# A nanobody against a Eubacteriales peptidase-domain protein

The target was a peptidase S24/S26A/S26B/S26C domain-containing protein from Eubacteriales, possibly a single domain of it. The site lay near its N-terminus, spanning the first few residues, a helix, and a nearby strand with the loop that follows.

Target sequence: MNNKEIQLEDVIQIIKEKLNSGGTVTFTPHGTSMYPMLRNGEDVVVLKKPEGRLKYLDVALYRRSNGDFVLHRVVGFDKDGKYIFCGDNQFHKERGITDENIIGVVTAFYRKGKHYTDNSLSYRFYKSAWEYIKAPMRMLYSVHRMNKSIKIIKKR

Starting nanobody: DVQLVESGGGLVQPGGSLRLSCAASGRTSDIYIMGWFRQAPGKAREFVVAILSNGRTYDAVSLEGRFTISRDNAKNTVYLQINSLRPEDTAVYYCASSTRLRSRVPLTEGEFQYWGQGTLVTVSS

Predicted starting complex, target first:
């Protein structure tokens, strides 16, 4: 039976008001782009309003100019100081994101019910090692999936 | 912590109407959603209706709009209006709430943190 579901658009103003008042908000993101940190539709993030600029490896909820909501990791900064984001399970880096796009920064998360913060040793290890270990895996994953689509189109 | 207390259950005739109440107490300012579930004997607990803190409502499609949720913010109370009661509506009705939101998932009992003890609605056959 089809139950109604809450869309992020339905609650985004509730989220913004809570964050702007100095509070925190929890929610469960969808998609596989932050795997293995977050399992699609099962794990929970805790958001807070950023205290200034986001740092390298922060995870943030932001809104693209086309209105899409995205929860990804800061993987760099461009020459103008704009953020470069990428999902933990993706190859494509998204550029051009500014502080005005940022809704909230992840300060904690629950994965399989276990609580993690930046003080959690396993998470600190994950962040440090994941970028170095996963880069080849992320590239292989993305190139395999994208190249099949691109090569099919080009051979027409 | 949030405590939820239901009231208003009872015995009713088919075709009748009933209004259930759920009063919330405790840390009610953090509640983003309140709603109602029901459980018939031998069945799983199923979603009925919910209301967000901004007033947006959700209802189970299978219930054909017979169930309406409303809220009195001054009393931290939600109401479930049940119209055109049928024998299959016989169930224990539970109030539920949460301070956590999940996006793009169906409303199921796993989305709700706090539960009342339930109030029995019996529709005579």
């Amino acid at each position: 039976m089809n139950n109604k579901e809450i869309q992020l658009e339905d609650v985004i103003q509730i989220i913004k008001e809570k964050l702007n008042s100095g509070g925190t908000v929890t929610f469960t993101p969808h998609g596989t782009s932050m795997y293995p940190m977050l399992r699609n539709g099962e794990d929970v993030v805790v958001l807070k309003k950023p205290e200034g600029r986001l740092k390298y490896l922060d995870v943030a909820l932001y809104r693209r100019s086309n209105g899409d909501f995205v929860l990804h990791r800061v993987v760099g900064f461009d020459k103008d100081g704009k953020y470069i984001f990428c999902g933990d399970n993706q190859f494509h880096k998204e550029r051009g994101i500014t502080d005005e796009n940022i809704i909230g920064v992840v300060t904690a998360f629950y994965r399989k019910g276990k609580h993690y913060t930046d003080n959690s040793l396993s998470y600190r290890f994950y962040k440090s090692a994941w970028e170095y270990i996963k880069a080849p895996m992320r590239m292989l994953y993305s190139v395999h999936r994208m190249n099949k689509s691109i090569k099919i189109i080009k051979k027409r | 912590d949030v405590q939820l207390v239901e009231s208003g259950g009872g015995l009713v005739q088919p075709g009748g109407s009933l209004r259930l109440s759920c009063a919330a107490s405790g840390r009610t300012s953090d509640i983003y959603i309140m709603g109602w579930f029901r459980q018939a004997p031998g069945k799983a607990r199923e979603f009925v209706v919910a209301i967000l803190s901004n007033g947006r409502t959700y209802d189970a499609v299978s219930l054909e709009g017979r169930f309406t949720i409303s809220r009195d913010n001054a009393k931290n109370t939600v109401y479930l209006q049940i119209n055109s009661l049928r024998p299959e509506d016989t169930a224990v009705y539970y109030c539920a709430s949460s301070t956590r939101l999940r996006s793009r998932v169906p409303l199921t009992e796993g989305e709700f943190q706090y539960w009342g003890q339930g109030t029995l609605v019996t529709v005579s056959s």

Residues are numbered sequentially along each chain, not by an antibody scheme. All structures and outcomes here were computed, and none was tested experimentally. Each round made substitutions in the template, the best nanobody up to that point.

## CDR1 and CDR3

Round 1 built Y32R from the starting template, and the variant was predicted to be a much weaker binder. Y32 had rested against I14 on the target helix, whereas the arginine variant found no reliable placement. A charge probably suited this nonpolar surface poorly.

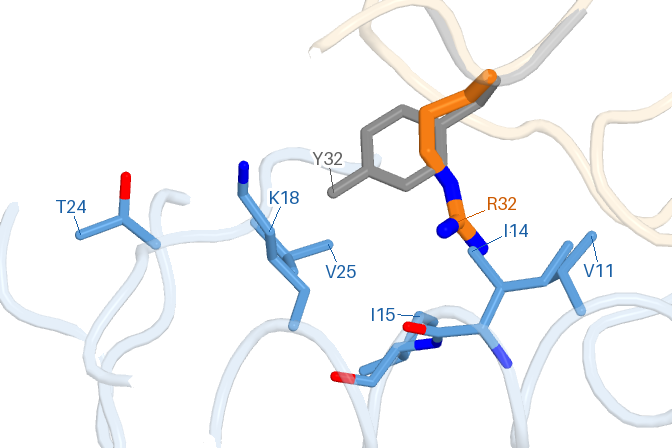
Y32R laid onto the earlier pose, with the old side chain gray, the new one orange, and target residues including V11, I14 and K18 blue. The close-ups each come from a single predicted structure, whose polar contacts are dashed; only those that persist from model to model count as bonds in the text.

Round 2 combined Y32D, S103T and V105R, and was modelled to bind far worse than the template. Y32 had touched target I14, S103 target L8 and H30, and V105 target H30. With no dependable model of the new complex, no single substitution could be blamed.

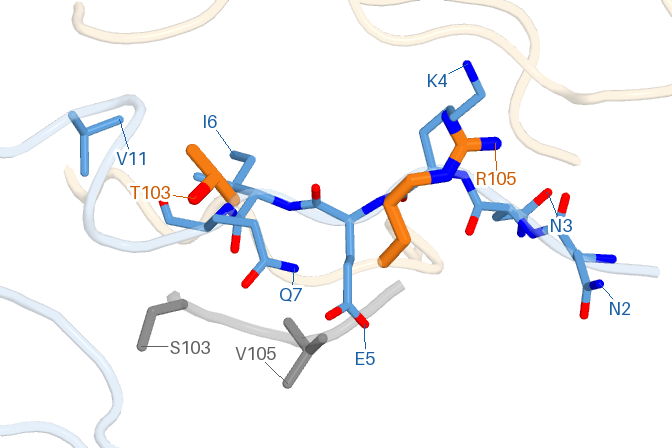
S103T and V105R laid onto the earlier pose, with target K4, I6 and Q7.

With R102F, L107F and T108Y in round 3, predicted affinity fell steeply. R102 had hydrogen-bonded to the target's G41 backbone, L107 had lain along target K4 and I6, and T108 had grazed target N3. The new rings may have crowded the interface, but the docking was too uncertain to tell.

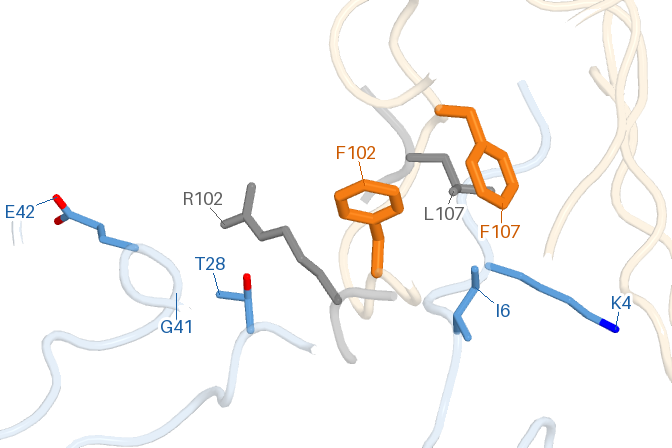
L107F and R102F, with target K4, I6, T28 and G41.

## CDR2 and the target's D10

Following Y58E, D59L and R104D in round 4, the complex was predicted to be less stable. Y58 had hydrogen-bonded to target D10, D59 had formed a salt bridge with target K4, and R104 had contacted target I6 and H30. The variant had no trustworthy pose, though repulsion between E58 and target D10 was one possible cause.

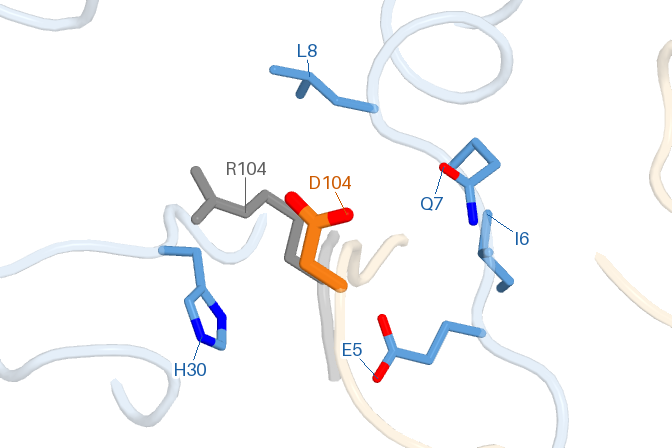
R104D, with target E5, I6 and H30.

Round 5's N54D variant was expected to be a far weaker binder. N54 had touched target I14 and hydrogen-bonded to the backbone of target D10, and the variant could not be placed with confidence. Aspartate has nearly the same shape, so the likely problem was losing a hydrogen-bond donor while adding negative charge beside an acid.

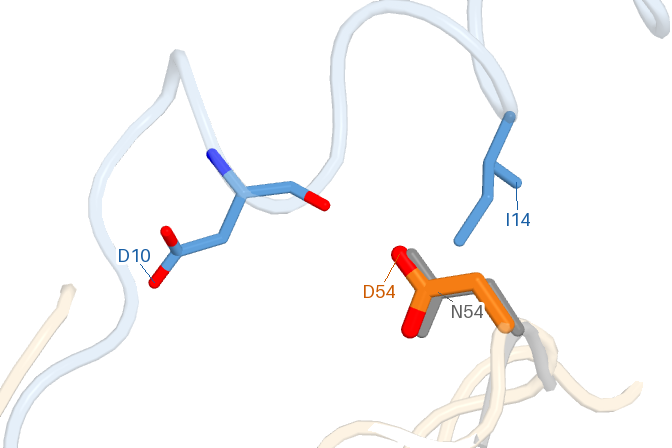
N54D laid onto the earlier pose, with target D10 and I14.

Round 6 introduced R56P, D59G and T99I, which together were predicted to bind much worse than the template. They removed the side chains that formed salt bridges with target D10 and K4, while T99 had only brushed target T26. No convincing arrangement emerged.

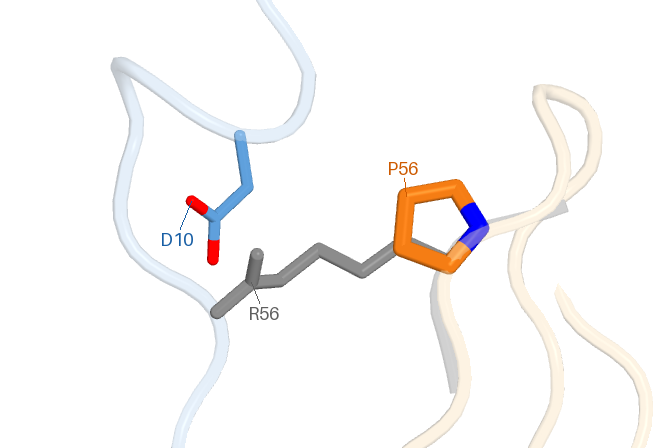
R56P laid onto the earlier pose, with target D10.

For R56I alone, in round 7, computed affinity dropped sharply. Again the pose was unresolved. Isoleucine, like proline, cannot replace arginine's salt bridge with target D10, which suggested that this charge pair helped anchor CDR2.

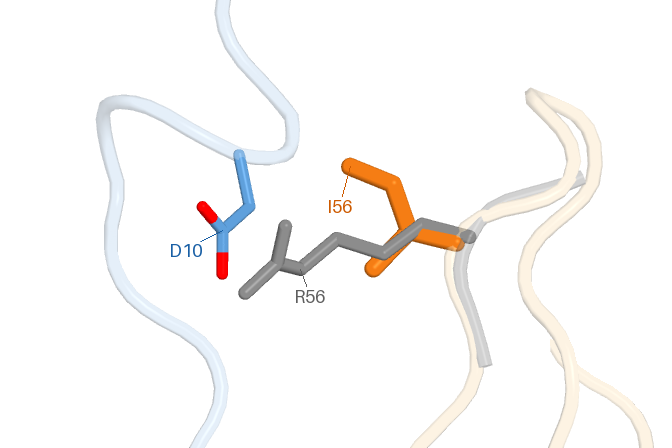
R56I laid onto the earlier pose, with target D10.

## CDR3 at the target's helix and strand

After L101A in round 8, the modelled complex was far less stable. L101 had pressed against target V11 while its backbone hydrogen-bonded to the strand at target T26 and T28. The variant lacked a reliable pose. Alanine can make the same backbone bonds, so the missing hydrophobic bulk was the probable cause.

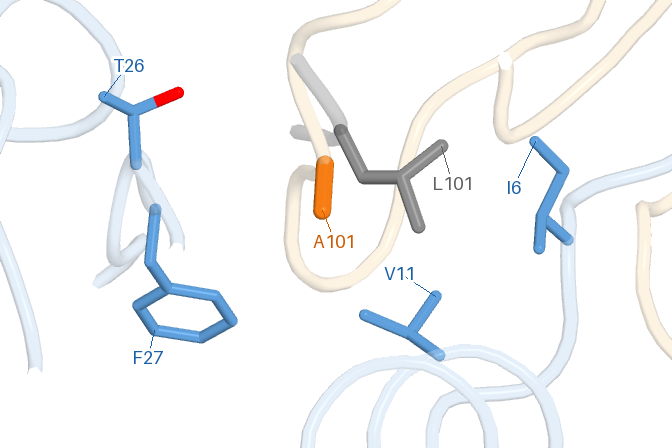
L101A, with target I6, V11, T26 and F27.

Round 9's L101I variant was predicted to be about as strong a binder as the template, which was kept. Isoleucine reached target V11, I14, I15 and V25, but the backbone bonds to the strand disappeared, as did contacts from the binder's Y32, F47 and L52. Wider nonpolar contact apparently offset those losses.

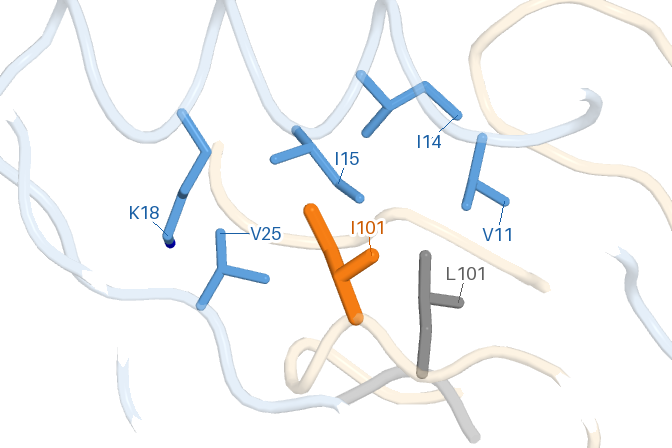
L101I, with the old binder laid onto the new pose and target V11, I14, I15 and V25.

Round 10 brought together S53N, Y58F and L101G, and predicted binding was far worse. S53 had scarcely met target I14, but Y58F removed the hydroxyl that bonded to target D10, and L101G removed the side chain beside target V11. Either loss could have mattered, and no credible pose was available to separate them.

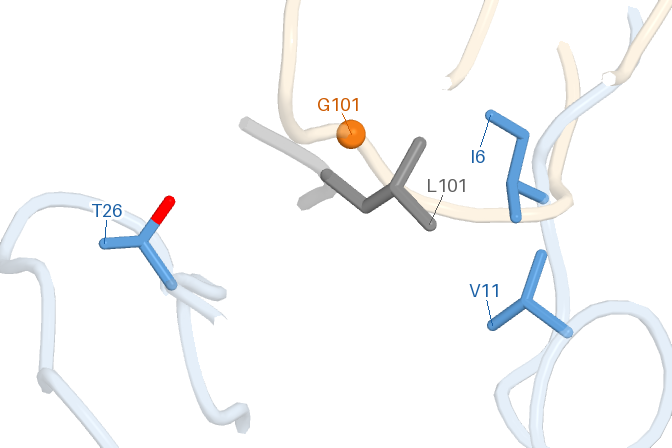
L101G laid onto the earlier pose, with target I6, V11 and T26.

With L101R in round 11, expected affinity fell a long way. The variant did not dock convincingly. Arginine offered bulk, but burying its charge in leucine's place beside target V11 would presumably be costly.

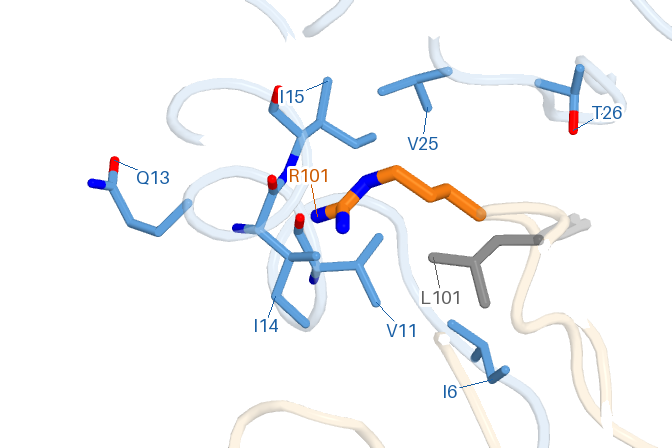
L101R laid onto the earlier pose, with target V11, I14, I15 and V25.

Following R100N in round 12, the complex was predicted to be more stable, and this variant became the template. Arginine had leaned on target T26, whereas asparagine hydrogen-bonded to target T28. A short polar side chain seemed to suit this threonine-bearing strand. CDR2 also adjusted, with N54 trading its bond to the target's D10 backbone for bonds to the D10 and Q13 side chains, so the gain may not have been purely local.

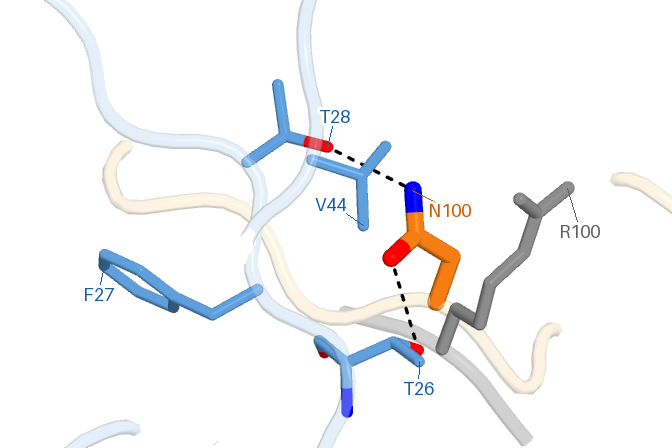
R100N, with target T26, F27 and T28.

Round 13 built L101F on that template, giving a stronger predicted binder that was carried forward. Leucine had by now been touching target V11, I14 and I15. Phenylalanine kept those contacts, added target V25 and F27, and, unlike isoleucine, preserved the backbone bonds to target T26 and T28. Its ring probably filled the hydrophobic pocket between helix and strand without disturbing the backbone pairing.

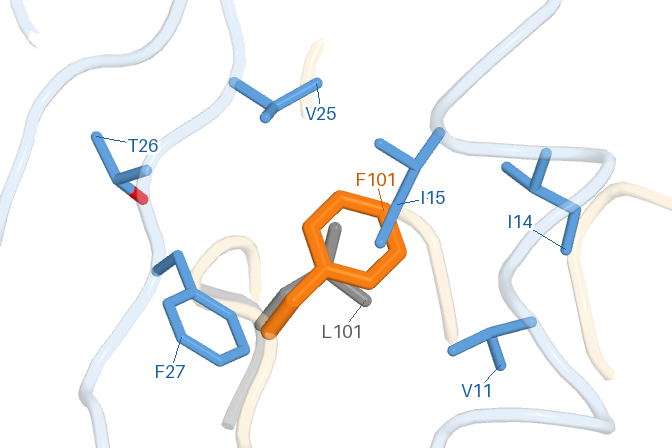
L101F, with target V11, I14, I15, V25 and F27.

Round 14 added R102Y, V105G and E111L, and the variant was modelled to bind far better, becoming the new template. Y102 gave up arginine's bond to target G41 but lay against both target T28 and H30. G105 retained the backbone bond that valine had been making with target I6, and L111 just reached that residue, where glutamate had made no lasting contact. The binder's S103 also settled against target F27 and P29. CDR3 may have fitted more closely overall, but the credit belonged to the set.

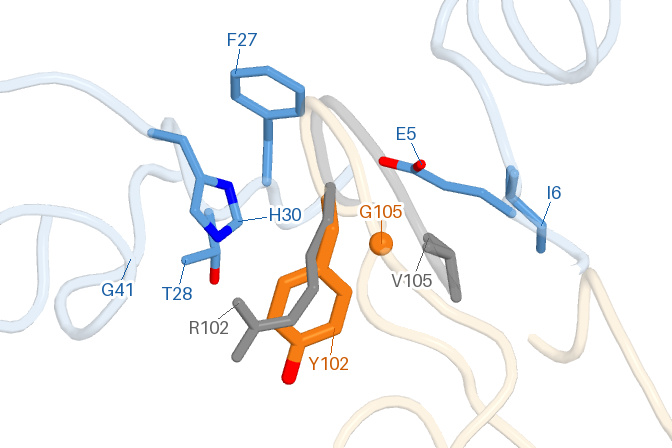
R102Y and V105G, with target I6, T28, H30 and G41.

## Aromatic positions across the loops

For Y32F, F101Y and Y102S in round 15, predicted affinity fell heavily. F32 still touched target V11, as tyrosine had. Y101 kept its backbone bonds but lost target V11 and I15, perhaps because its hydroxyl was unwelcome in the pocket. S102 hydrogen-bonded to target H30 but no longer covered target T28. The individual costs could not be separated.

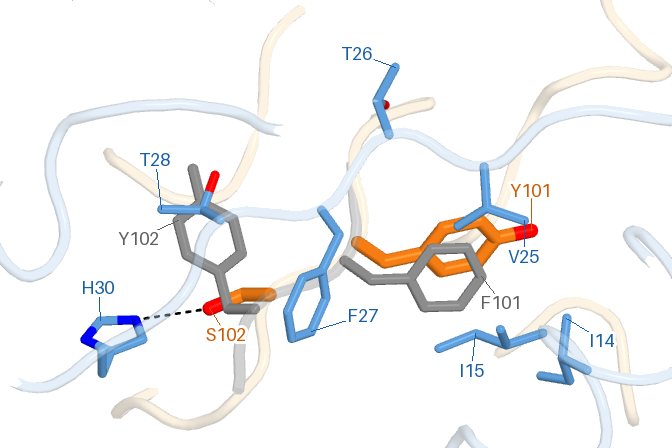
F101Y and Y102S, with target I14, I15, F27, T28 and H30.

After Y58D, D59G and Y102G in round 16, the computed complex was much less stable. D58 lay against target E5 and I6 without tyrosine's hydrogen bond to target D10, and G59 lost a faint contact with target K4. G102 only skimmed the strand, where tyrosine had covered target T28 and H30. The binder shifted, and its Y32 and L52 left target V11, consistent with the lost rings having helped hold it in position.

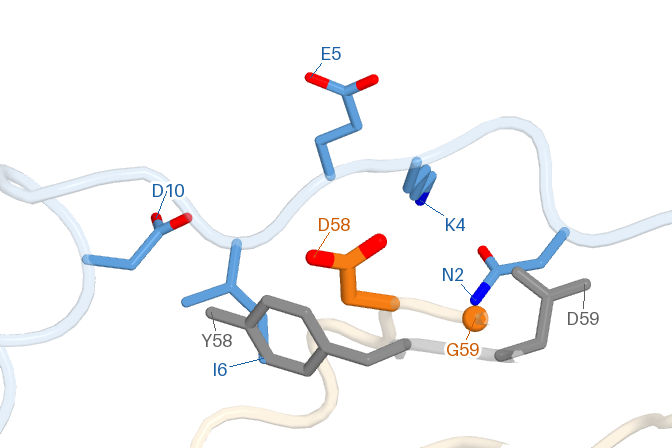
Y58D and D59G, with target K4, E5, I6 and D10.

Round 17's variant, carrying Y102S, S103R and G105Y, was predicted to be a weaker binder than the template. Y105 gained contact with target I6, L8 and V11, but S102 and R103 made only glancing contacts. The hydrogen bonds from S103 to target T28 and H30 were gone, and the new ring apparently did not make up for the looser fit there.

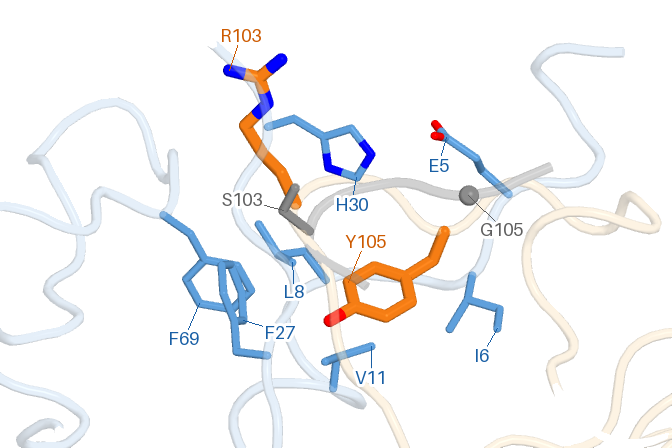
S103R and G105Y, with target I6, L8, V11, F27 and H30.

In round 18, Y32P was expected to bind far worse than the template. Tyrosine had rested on target V11, while proline made no steady contact. As with arginine earlier, the helix lost an aromatic partner, and proline may also have distorted CDR1.

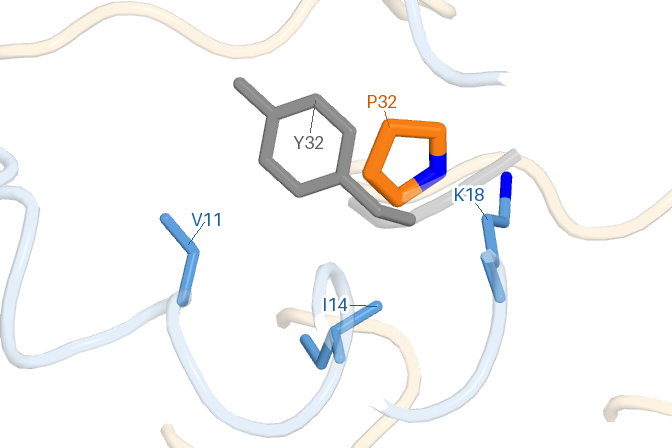
Y32P, with target V11, I14 and K18.

## The whole interface

The best design came from round 14 and carried R100N, L101F, R102Y, V105G and E111L. It had a confidently modelled interface and was predicted to bind far better than the starting nanobody.

Final nanobody: DVQLVESGGGLVQPGGSLRLSCAASGRTSDIYIMGWFRQAPGKAREFVVAILSNGRTYDAVSLEGRFTISRDNAKNTVYLQINSLRPEDTAVYYCASSTNFYSRGPLTEGLFQYWGQGTLVTVSS

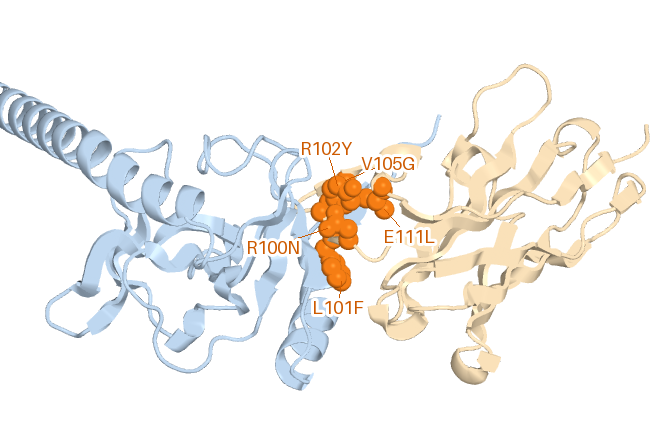
The final complex, with the target pale blue, the binder pale orange, and side chains that differ from the start as orange spheres.

The predictions favored a large hydrophobic side chain at binder position 101, set among target V11, I14, I15, V25 and F27, with its backbone paired to target T26 and T28. Phenylalanine did best, while alanine and arginine fared badly. Beside it, they favored a short polar asparagine at 100 for the strand's threonines. Tyrosine at 102, over target T28 and H30, and glycine at 105 were supported only as a set with L111. S103 hydrogen-bonded to target T28 and H30, while the backbones of G105 and L107 paired with target I6 and K4.

Along the helix, the predictions favored keeping the aromatic Y32 against the nonpolar face, a neutral N54, and a positive R56 opposite target D10. Y58 also bonded to target D10, though it was never changed alone, and the binder's D30, never varied, formed a salt bridge with target K18. The changes to avoid were charge or proline at 32, an acid at 54, loss of the charge at 56, and a small or charged residue in the pocket at 101.